# Side-chain swaps in a minibinder against a bacterial HPt domain

The target was an HPt domain-containing protein from bacteria.

Target sequence: MNSELDLSYLEEVTGGSSEMIVEMLRLFVKDTPDQLSNLEKNVKDGDWDAVRAEAHKLKPTFQYVGMDDTHMLVADLETKARNREQIERMPELVESIKRNFNEALTSFEIKIKELSS

Starting binder sequence: MRAQRRRRVRKLEESEDPDLLDDLRDYFAYLYRSYIEKRFRDSPAALDRLLGQLDDVVAALSAAADAGDALGFVLIKAGFSYEIQRVAREVAAQ

Here is the predicted structure of the unmutated complex.
């Protein structure tokens, strides 16, 4: 599986430390599912301020782990929520963000095991 | 790593996201606080020292972000990661 993992941000902020990269990836894998569930719930509830706030917090998360396409989707969702625009497209954006995360999850778990050896 | 660092700096400099460096600073602080608290839980002096240093690092990252200094921003983050690794080795040798 080629997820095209780009860990350049993590490598620079950790000084190339495999131990630190592993722990930051574990944090990402551990925390992101609940954040995505909260995002989905807030879109369904029509709480656009909460959608904006959650998307804002998620934006750099995906950038640090090299998921640039997903980062752009989250940024788009944040903008739409901030401006109250195209709200009917938000569920599709959330589903795409969730799908991208779930498809990449195995690649991150494999990477964590590789760096933990 | 020099080539990757130069590419990252250019990507940061060319971004049209006005919040990018601030958002990256906040997530960096979150990741490092979580790591430091877990790693040094049993070493209170190291924990307190590194958390205090993290506050200083965040202030420096904020200044770099305000100045649009992408290279400085990257170097400040890398420098603190080396300090954390150094302190971790010192604690492990105890």
């Amino acid at each position: 599986m080629n997820s095209e993992l780009d860990l350049s941000y993590l490598e620079e902020v950790t000084g190339g430390s495999s131990e630190m990269i592993v722990e930051m990836l574990r944090l990402f894998v551990k925390d992101t599912p609940d954040q995505l569930s909260n995002l989905e719930k807030n879109v369904k509830d029509g709480d656009w301020d909460a959608v904006r706030a959650e998307a804002h917090k998620l934006k750099p998360t995906f950038q640090y782990v090299g998921m640039d396409d997903t980062h752009m989707l989250v940024a788009d969702l944040e903008t739409k929520a901030r401006n109250r625009e195209q709200i009917e497209r938000m569920p599709e954006l959330v589903e795409s963000i969730k799908r991208n995360f779930n498809e990449a999850l195995t690649s991150f778990e494999i990477k964590i095991k590789e760096l933990s050896s | 790593m020099r080539a990757q660092r130069r590419r990252r700096v250019r990507k940061l400099e060319e971004s049209e996201d006005p919040d990018l460096l601030d958002d990256l600073r906040d997530y960096f602080a979150y990741l490092y606080r979580s790591y430091i608290e877990k790693r040094f839980r049993d070493s209170p002096a190291a924990l307190d020292r590194l958390l205090g240093q993290l506050d200083d690092v965040v202030a420096a990252l904020s200044a770099a972000a305000d100045a649009g200094d992408a290279l400085g921003f990257v170097l400040i983050k890398a420098g603190f990661s080396y300090e954390i690794q150094r302190v971790a080795r010192e604690v492990a040798a105890q």

All structures and binding changes described here were computed, not measured in the lab.

## Step 1: D23->H

With D23->H in helix 2 of the binder, the complex was predicted to form less readily. The aspartate had made a salt bridge to target K59, hydrogen-bonded to H56 and rested against P60. Histidine lacks the negative charge that suits a lysine, which may explain the decline, although the variant could not be placed reliably on the target. The starting design remained the parent sequence, the one on which the next swap was made.

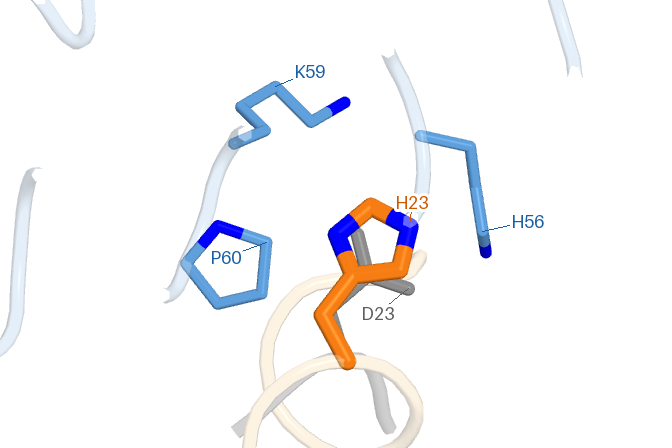
The D23->H swap, with the old side chain in gray, the new one in orange, and target H56, K59 and P60 in blue. Dashes in these pictures mark polar contacts in a single prediction; the description keeps to bonds found in a majority of the models.

## Step 2: K38->H

With K38->H, the modelled complex seemed far more loosely bound. This lysine, further along helix 2, had formed a salt bridge with target E23. Histidine is shorter and mostly uncharged at neutral pH, so it probably could not replace that pairing. The variant's structure was too uncertain to show new contacts, and K38 stayed.

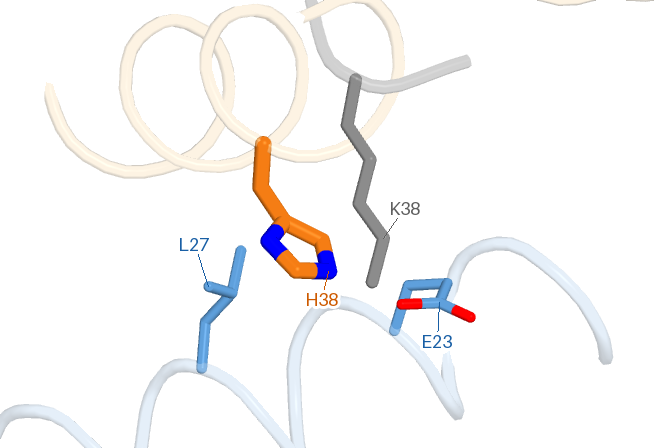
The K38->H swap beside target E23 and L27.

## Step 3: R8->V

For the binder carrying R8->V, predicted association was strongly favored over the parent sequence. In helix 1, the arginine had lain against target Y9 and E12. Valine kept both contacts and added target S8. Nearby, binder Q4 gained hydrogen bonds to target E11 and E12, while binder L24 lost a backbone hydrogen bond to target Y64.

A compact nonpolar side chain may fit this spot better than a long, charged one, letting the helix settle against the target. The variant became the parent sequence.

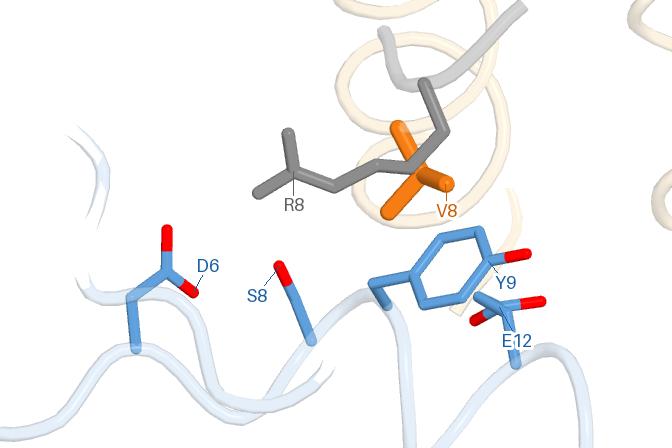
The R8->V swap with target D6, S8, Y9 and E12.

## Step 4: S34->A

The S34->A variant was predicted to bind about as strongly as the parent sequence. Serine and alanine both only grazed target L27 from helix 2, so the hydroxyl group apparently contributed little. The swap was not kept.

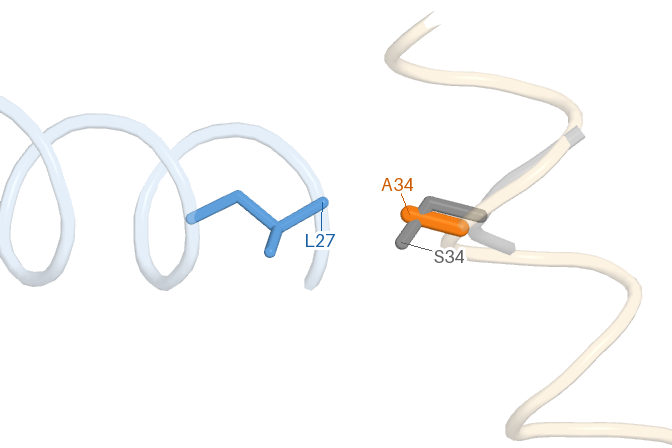
The S34->A swap near target L27.

## Step 5: Y30->M

After Y30->M, the complex was expected to form about as readily as before. The helix 2 tyrosine had leaned on target L27 and hydrogen-bonded to target D31, whereas methionine found no consistent partner. Losing these contacts at little cost suggested that they were dispensable, but with nothing gained, Y30 stayed.

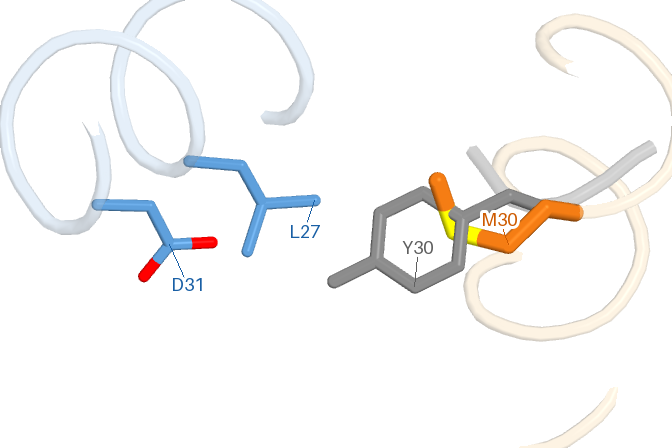
The Y30->M swap with target L27 and D31.

## Step 6: V8->I

With V8->I, the computed complex seemed just as tightly bound. Isoleucine still touched target S8 and Y9, though no longer E12. Binder Q4 lost its hydrogen bond to target E11, and binder L12 lost contact with target Y9. Isoleucine is branched and nonpolar like valine, which may have mattered more than those details. The parent sequence kept V8.

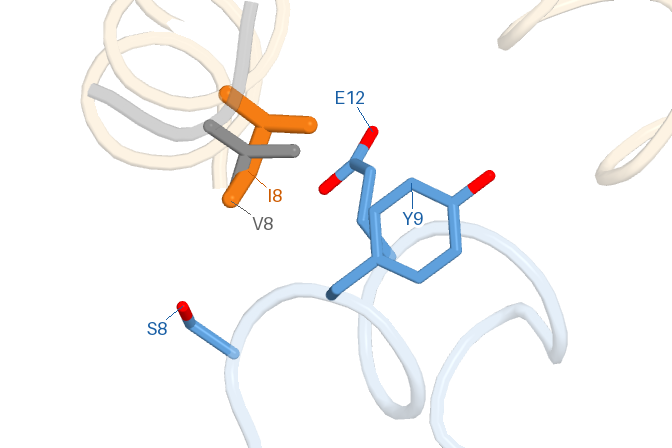
The V8->I swap beside target S8, Y9 and E12.

## Step 7: D23->I

For the binder carrying D23->I, predicted association was disfavored relative to the parent sequence. Isoleucine sat against target H56 and P60 but could not reproduce the aspartate's salt bridge to K59. Binder Y30 also lost contact with target L27. Together with step 1, this pointed to a useful role for the negative charge, and D23 was retained.

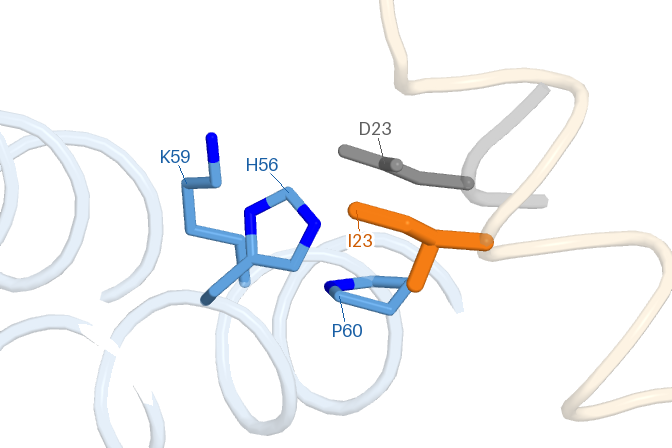
The D23->I swap with target H56, K59 and P60.

## Step 8: R5->L/Y35->F

The R5->L/Y35->F variant was predicted to bind more strongly. In helix 1, leucine stayed against target E12 without the arginine's salt bridge. In helix 2, phenylalanine kept the tyrosine's contacts with target M20 and E23, and touched E19 instead of hydrogen-bonding to it. Binder D17, in a loop, gained a hydrogen bond to target H71.

Both swaps removed a polar group while preserving packing, which may have lowered the cost of shedding water on binding. Because they came together, neither could be credited alone. Both entered the parent sequence.

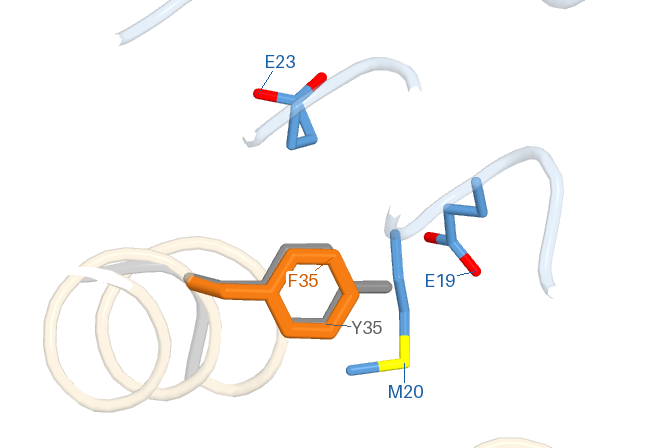
The Y35->F swap with target E19, M20 and E23.

## Step 9: I84->K

Following I84->K, the complex was predicted to form far less readily. The isoleucine in helix 4 had packed against target M20, which lysine hardly reached. Binder Q4 and V8 also lost packing against target E12, and binder Y30 lost its hydrogen bond to target D31. A charged side chain was probably a poor match for the greasy methionine, and the swap was dropped.

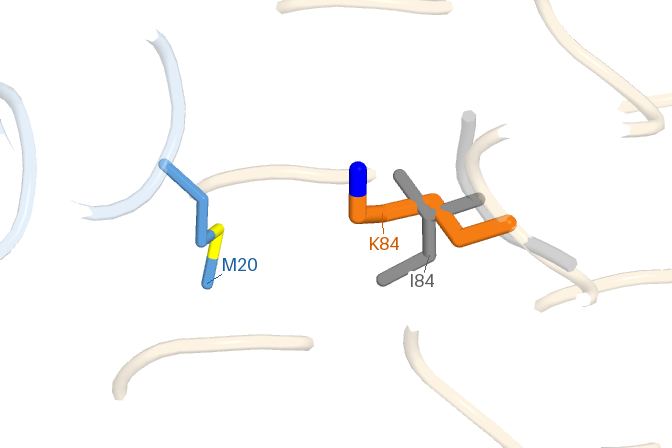
The I84->K swap near target M20.

## Step 10: V8->A/L31->D

With V8->A/L31->D, the modelled complex seemed much more loosely bound. Alanine reached only target E12, giving up S8 and Y9. Binder L31, in helix 2, had nestled among target M24, L27 and Y64; aspartate kept the M24 contact and hydrogen-bonded to Y64, but left L27. Hydrogen bonds from binder Y30 to target D31 and from binder K77 to target Y64 also disappeared.

Placing a charge in a nonpolar patch was plausibly costly, but the smaller side chain at position 8 could have contributed too. Neither swap was kept.

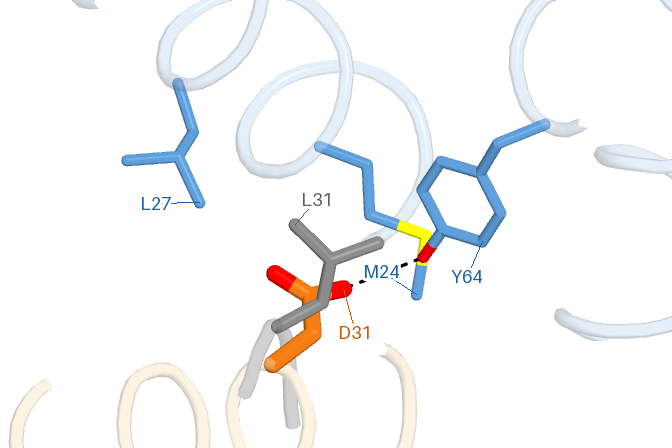
The L31->D swap among target M24, L27 and Y64.

## Step 11: L5->K/F35->N

For the binder carrying L5->K/F35->N, computed association was strongly disfavored. Binder L5 had rested on target E12, and F35 had covered target E19, M20 and E23. The variant had no dependable placement, so it was unclear whether lysine could pair with E12. Lost nonpolar packing at either position was a possible cause. The parent sequence was unchanged.

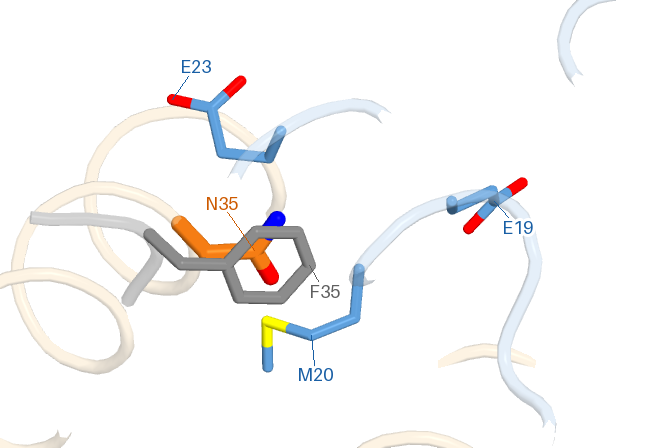
The F35->N swap beside target E19, M20 and E23.

## Step 12: F35->I

The F35->I variant was predicted to bind far less strongly. Isoleucine held on to target M20 and E23 but missed E19. Elsewhere, binder D17 lost its hydrogen bond to target H71, and binder L20 and S81 lost contact with target Q63 and M20, respectively. Being nonpolar was apparently not enough here, and the reach and flat face of a ring seemed to matter. F35 stayed.

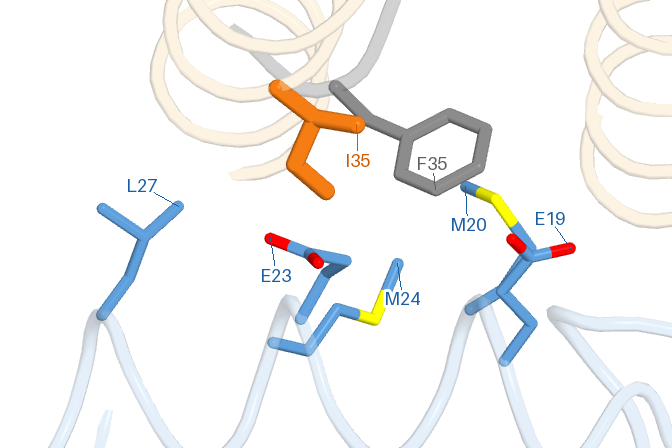
The F35->I swap with target E19, M20, E23, M24 and L27.

## Step 13: V8->N

Once the binder underwent V8->N, its complex was expected to form much less readily. Asparagine touched target S8 and Y9 and added hydrogen bonds to S8, including to its backbone. However, valine's contact with target E12 was gone, as were binder R2's salt bridge to E12 and binder Q4's hydrogen bonds to target E11 and E12.

New hydrogen bonds largely replace ones already made with water, so these probably could not repay the losses. The swap was discarded.

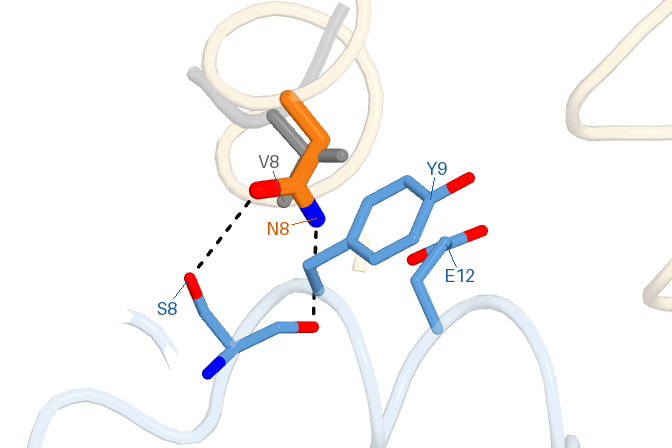
The V8->N swap near target S8, Y9 and E12.

## Step 14: F28->Y

With F28->Y, the predicted complex seemed more loosely bound. Both rings only brushed target Y64 from helix 2, although binder D17 lost its hydrogen bond to target H71. The local contacts did not explain the decline, and the parent sequence kept F28.

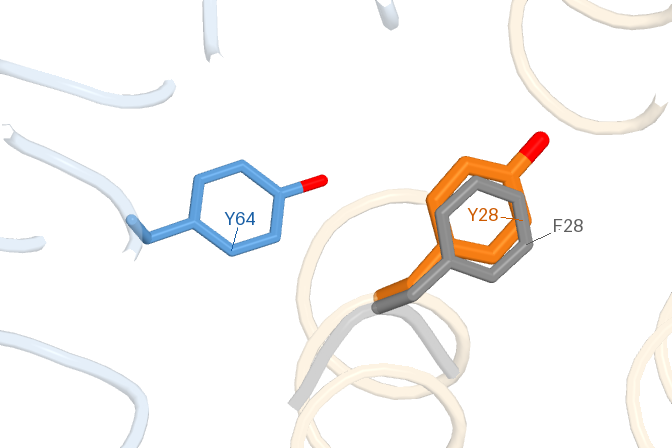
The F28->Y swap beside target Y64.

## Step 15: V8->S/L12->W

For the binder carrying V8->S/L12->W, modelled association was heavily disfavored. Serine traded valine's packing on target S8, Y9 and E12 for a hydrogen bond to E12. One turn along helix 1, tryptophan touched target Y9 as leucine had. Binder R2 and Q4 lost their polar links to target E12, Q4 left target S8, and binder K38 gained packing against target E23.

The losses resembled those in step 13, suggesting trouble with a polar residue at position 8, though the bulky tryptophan could have shared the blame. Both swaps were dropped.

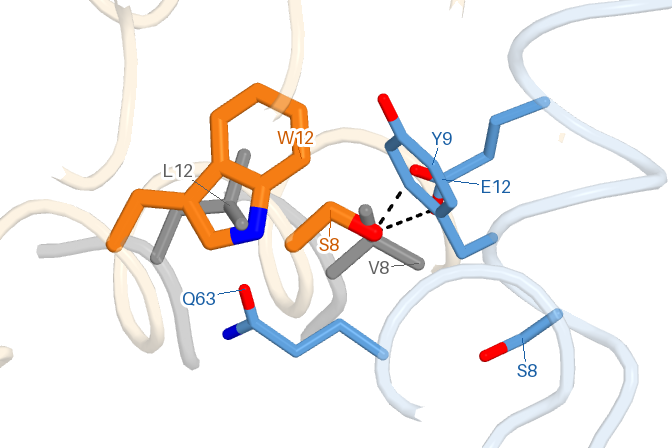
The V8->S/L12->W swaps with target S8, Y9, E12 and Q63.

## Step 16: Y82->R

The Y82->R variant was expected to bind about as strongly as the parent sequence. The helix 4 tyrosine had lain over G15 in a target loop, while arginine made no lasting contact. That packing apparently added little, and the swap was not carried forward.

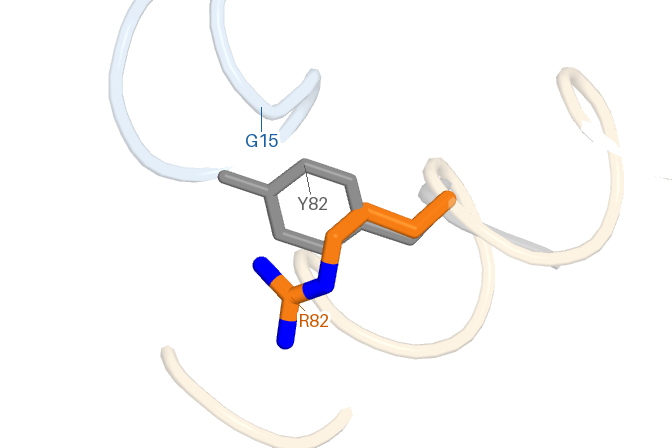
The Y82->R swap near target G15.

## Step 17: L5->H

After L5->H, the complex was predicted to form far less readily. Histidine replaced leucine's packing on target E12 with a hydrogen bond. Binder R2 lost its salt bridge to that glutamate, while binder R7 gained a salt bridge to target D6 and a hydrogen bond to target S8. Glutamate has a nonpolar stem beneath its charged tip, and leucine may have served better by covering that stem. L5 stayed.

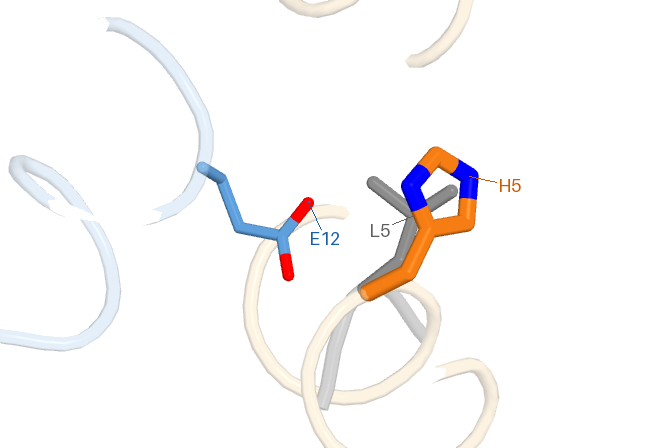
The L5->H swap beside target E12.

## Step 18: F28->G

With F28->G, the computed complex seemed more tightly bound. Glycine, like phenylalanine, made only marginal contact with target Y64. Binder D17 lost its hydrogen bond to target H71, and binder K38 came near the similarly charged target R26, so the contacts did not explain the gain.

Since the larger tyrosine had fared worse, removing bulk may have helped the binder's helices settle, even though glycine usually destabilizes a helix. The swap was kept.

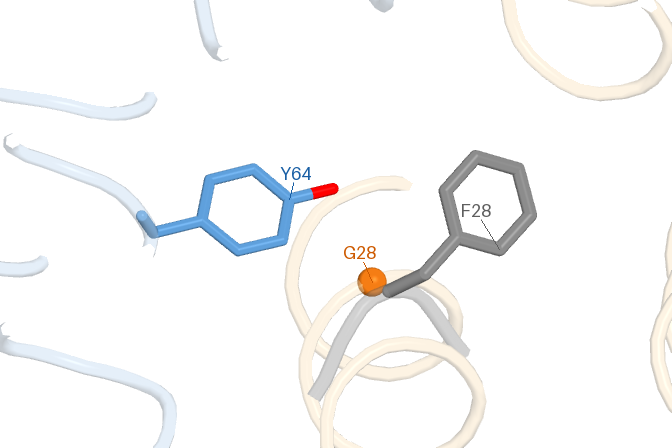
The F28->G swap near target Y64.

## The final design

The best design was the one from step 18, carrying R5->L/R8->V/F28->G/Y35->F. It was predicted to bind far better than the starting binder, and its interface was modelled with confidence.

Final binder sequence: MRAQLRRVVRKLEESEDPDLLDDLRDYGAYLYRSFIEKRFRDSPAALDRLLGQLDDVVAALSAAADAGDALGFVLIKAGFSYEIQRVAREVAAQ

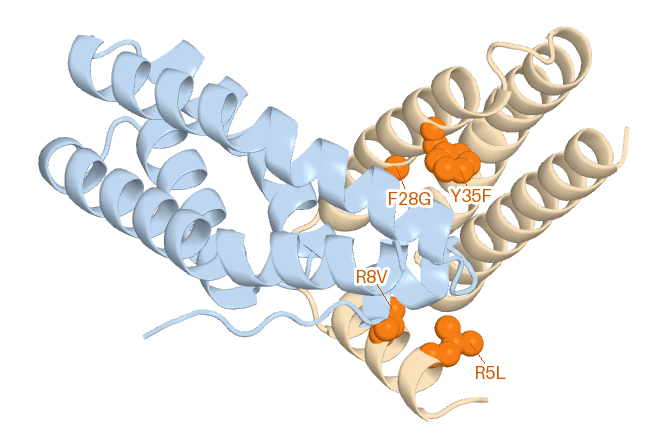
The whole final complex, with the target in pale blue, the binder in pale orange and the side chains that differ from the start as orange spheres.

## What this target wants from a binder

On binder helix 1, the predictions favored moderately sized nonpolar side chains against target S8, Y9 and E12. That meant valine or isoleucine at position 8 and leucine at position 5, with binder R2 and Q4 supplying polar contacts alongside them.

Around target M20, M24, L27 and Y64, they favored nonpolar packing from helices 2 and 4: phenylalanine at binder position 35, isoleucine at 84 and probably leucine at 31, which was changed only in a double swap. They also favored complementary charges, with binder D23 facing target K59 and binder K38 facing target E23. Glycine did better than either ring at binder position 28, for unclear reasons, while positions 30, 34 and 82 each tolerated the one swap tried.

The changes to avoid, by these predictions, were removing the charges at binder positions 23 and 38, taking the ring from position 35, and putting polar or charged groups where nonpolar side chains had packed, even when they brought new hydrogen bonds.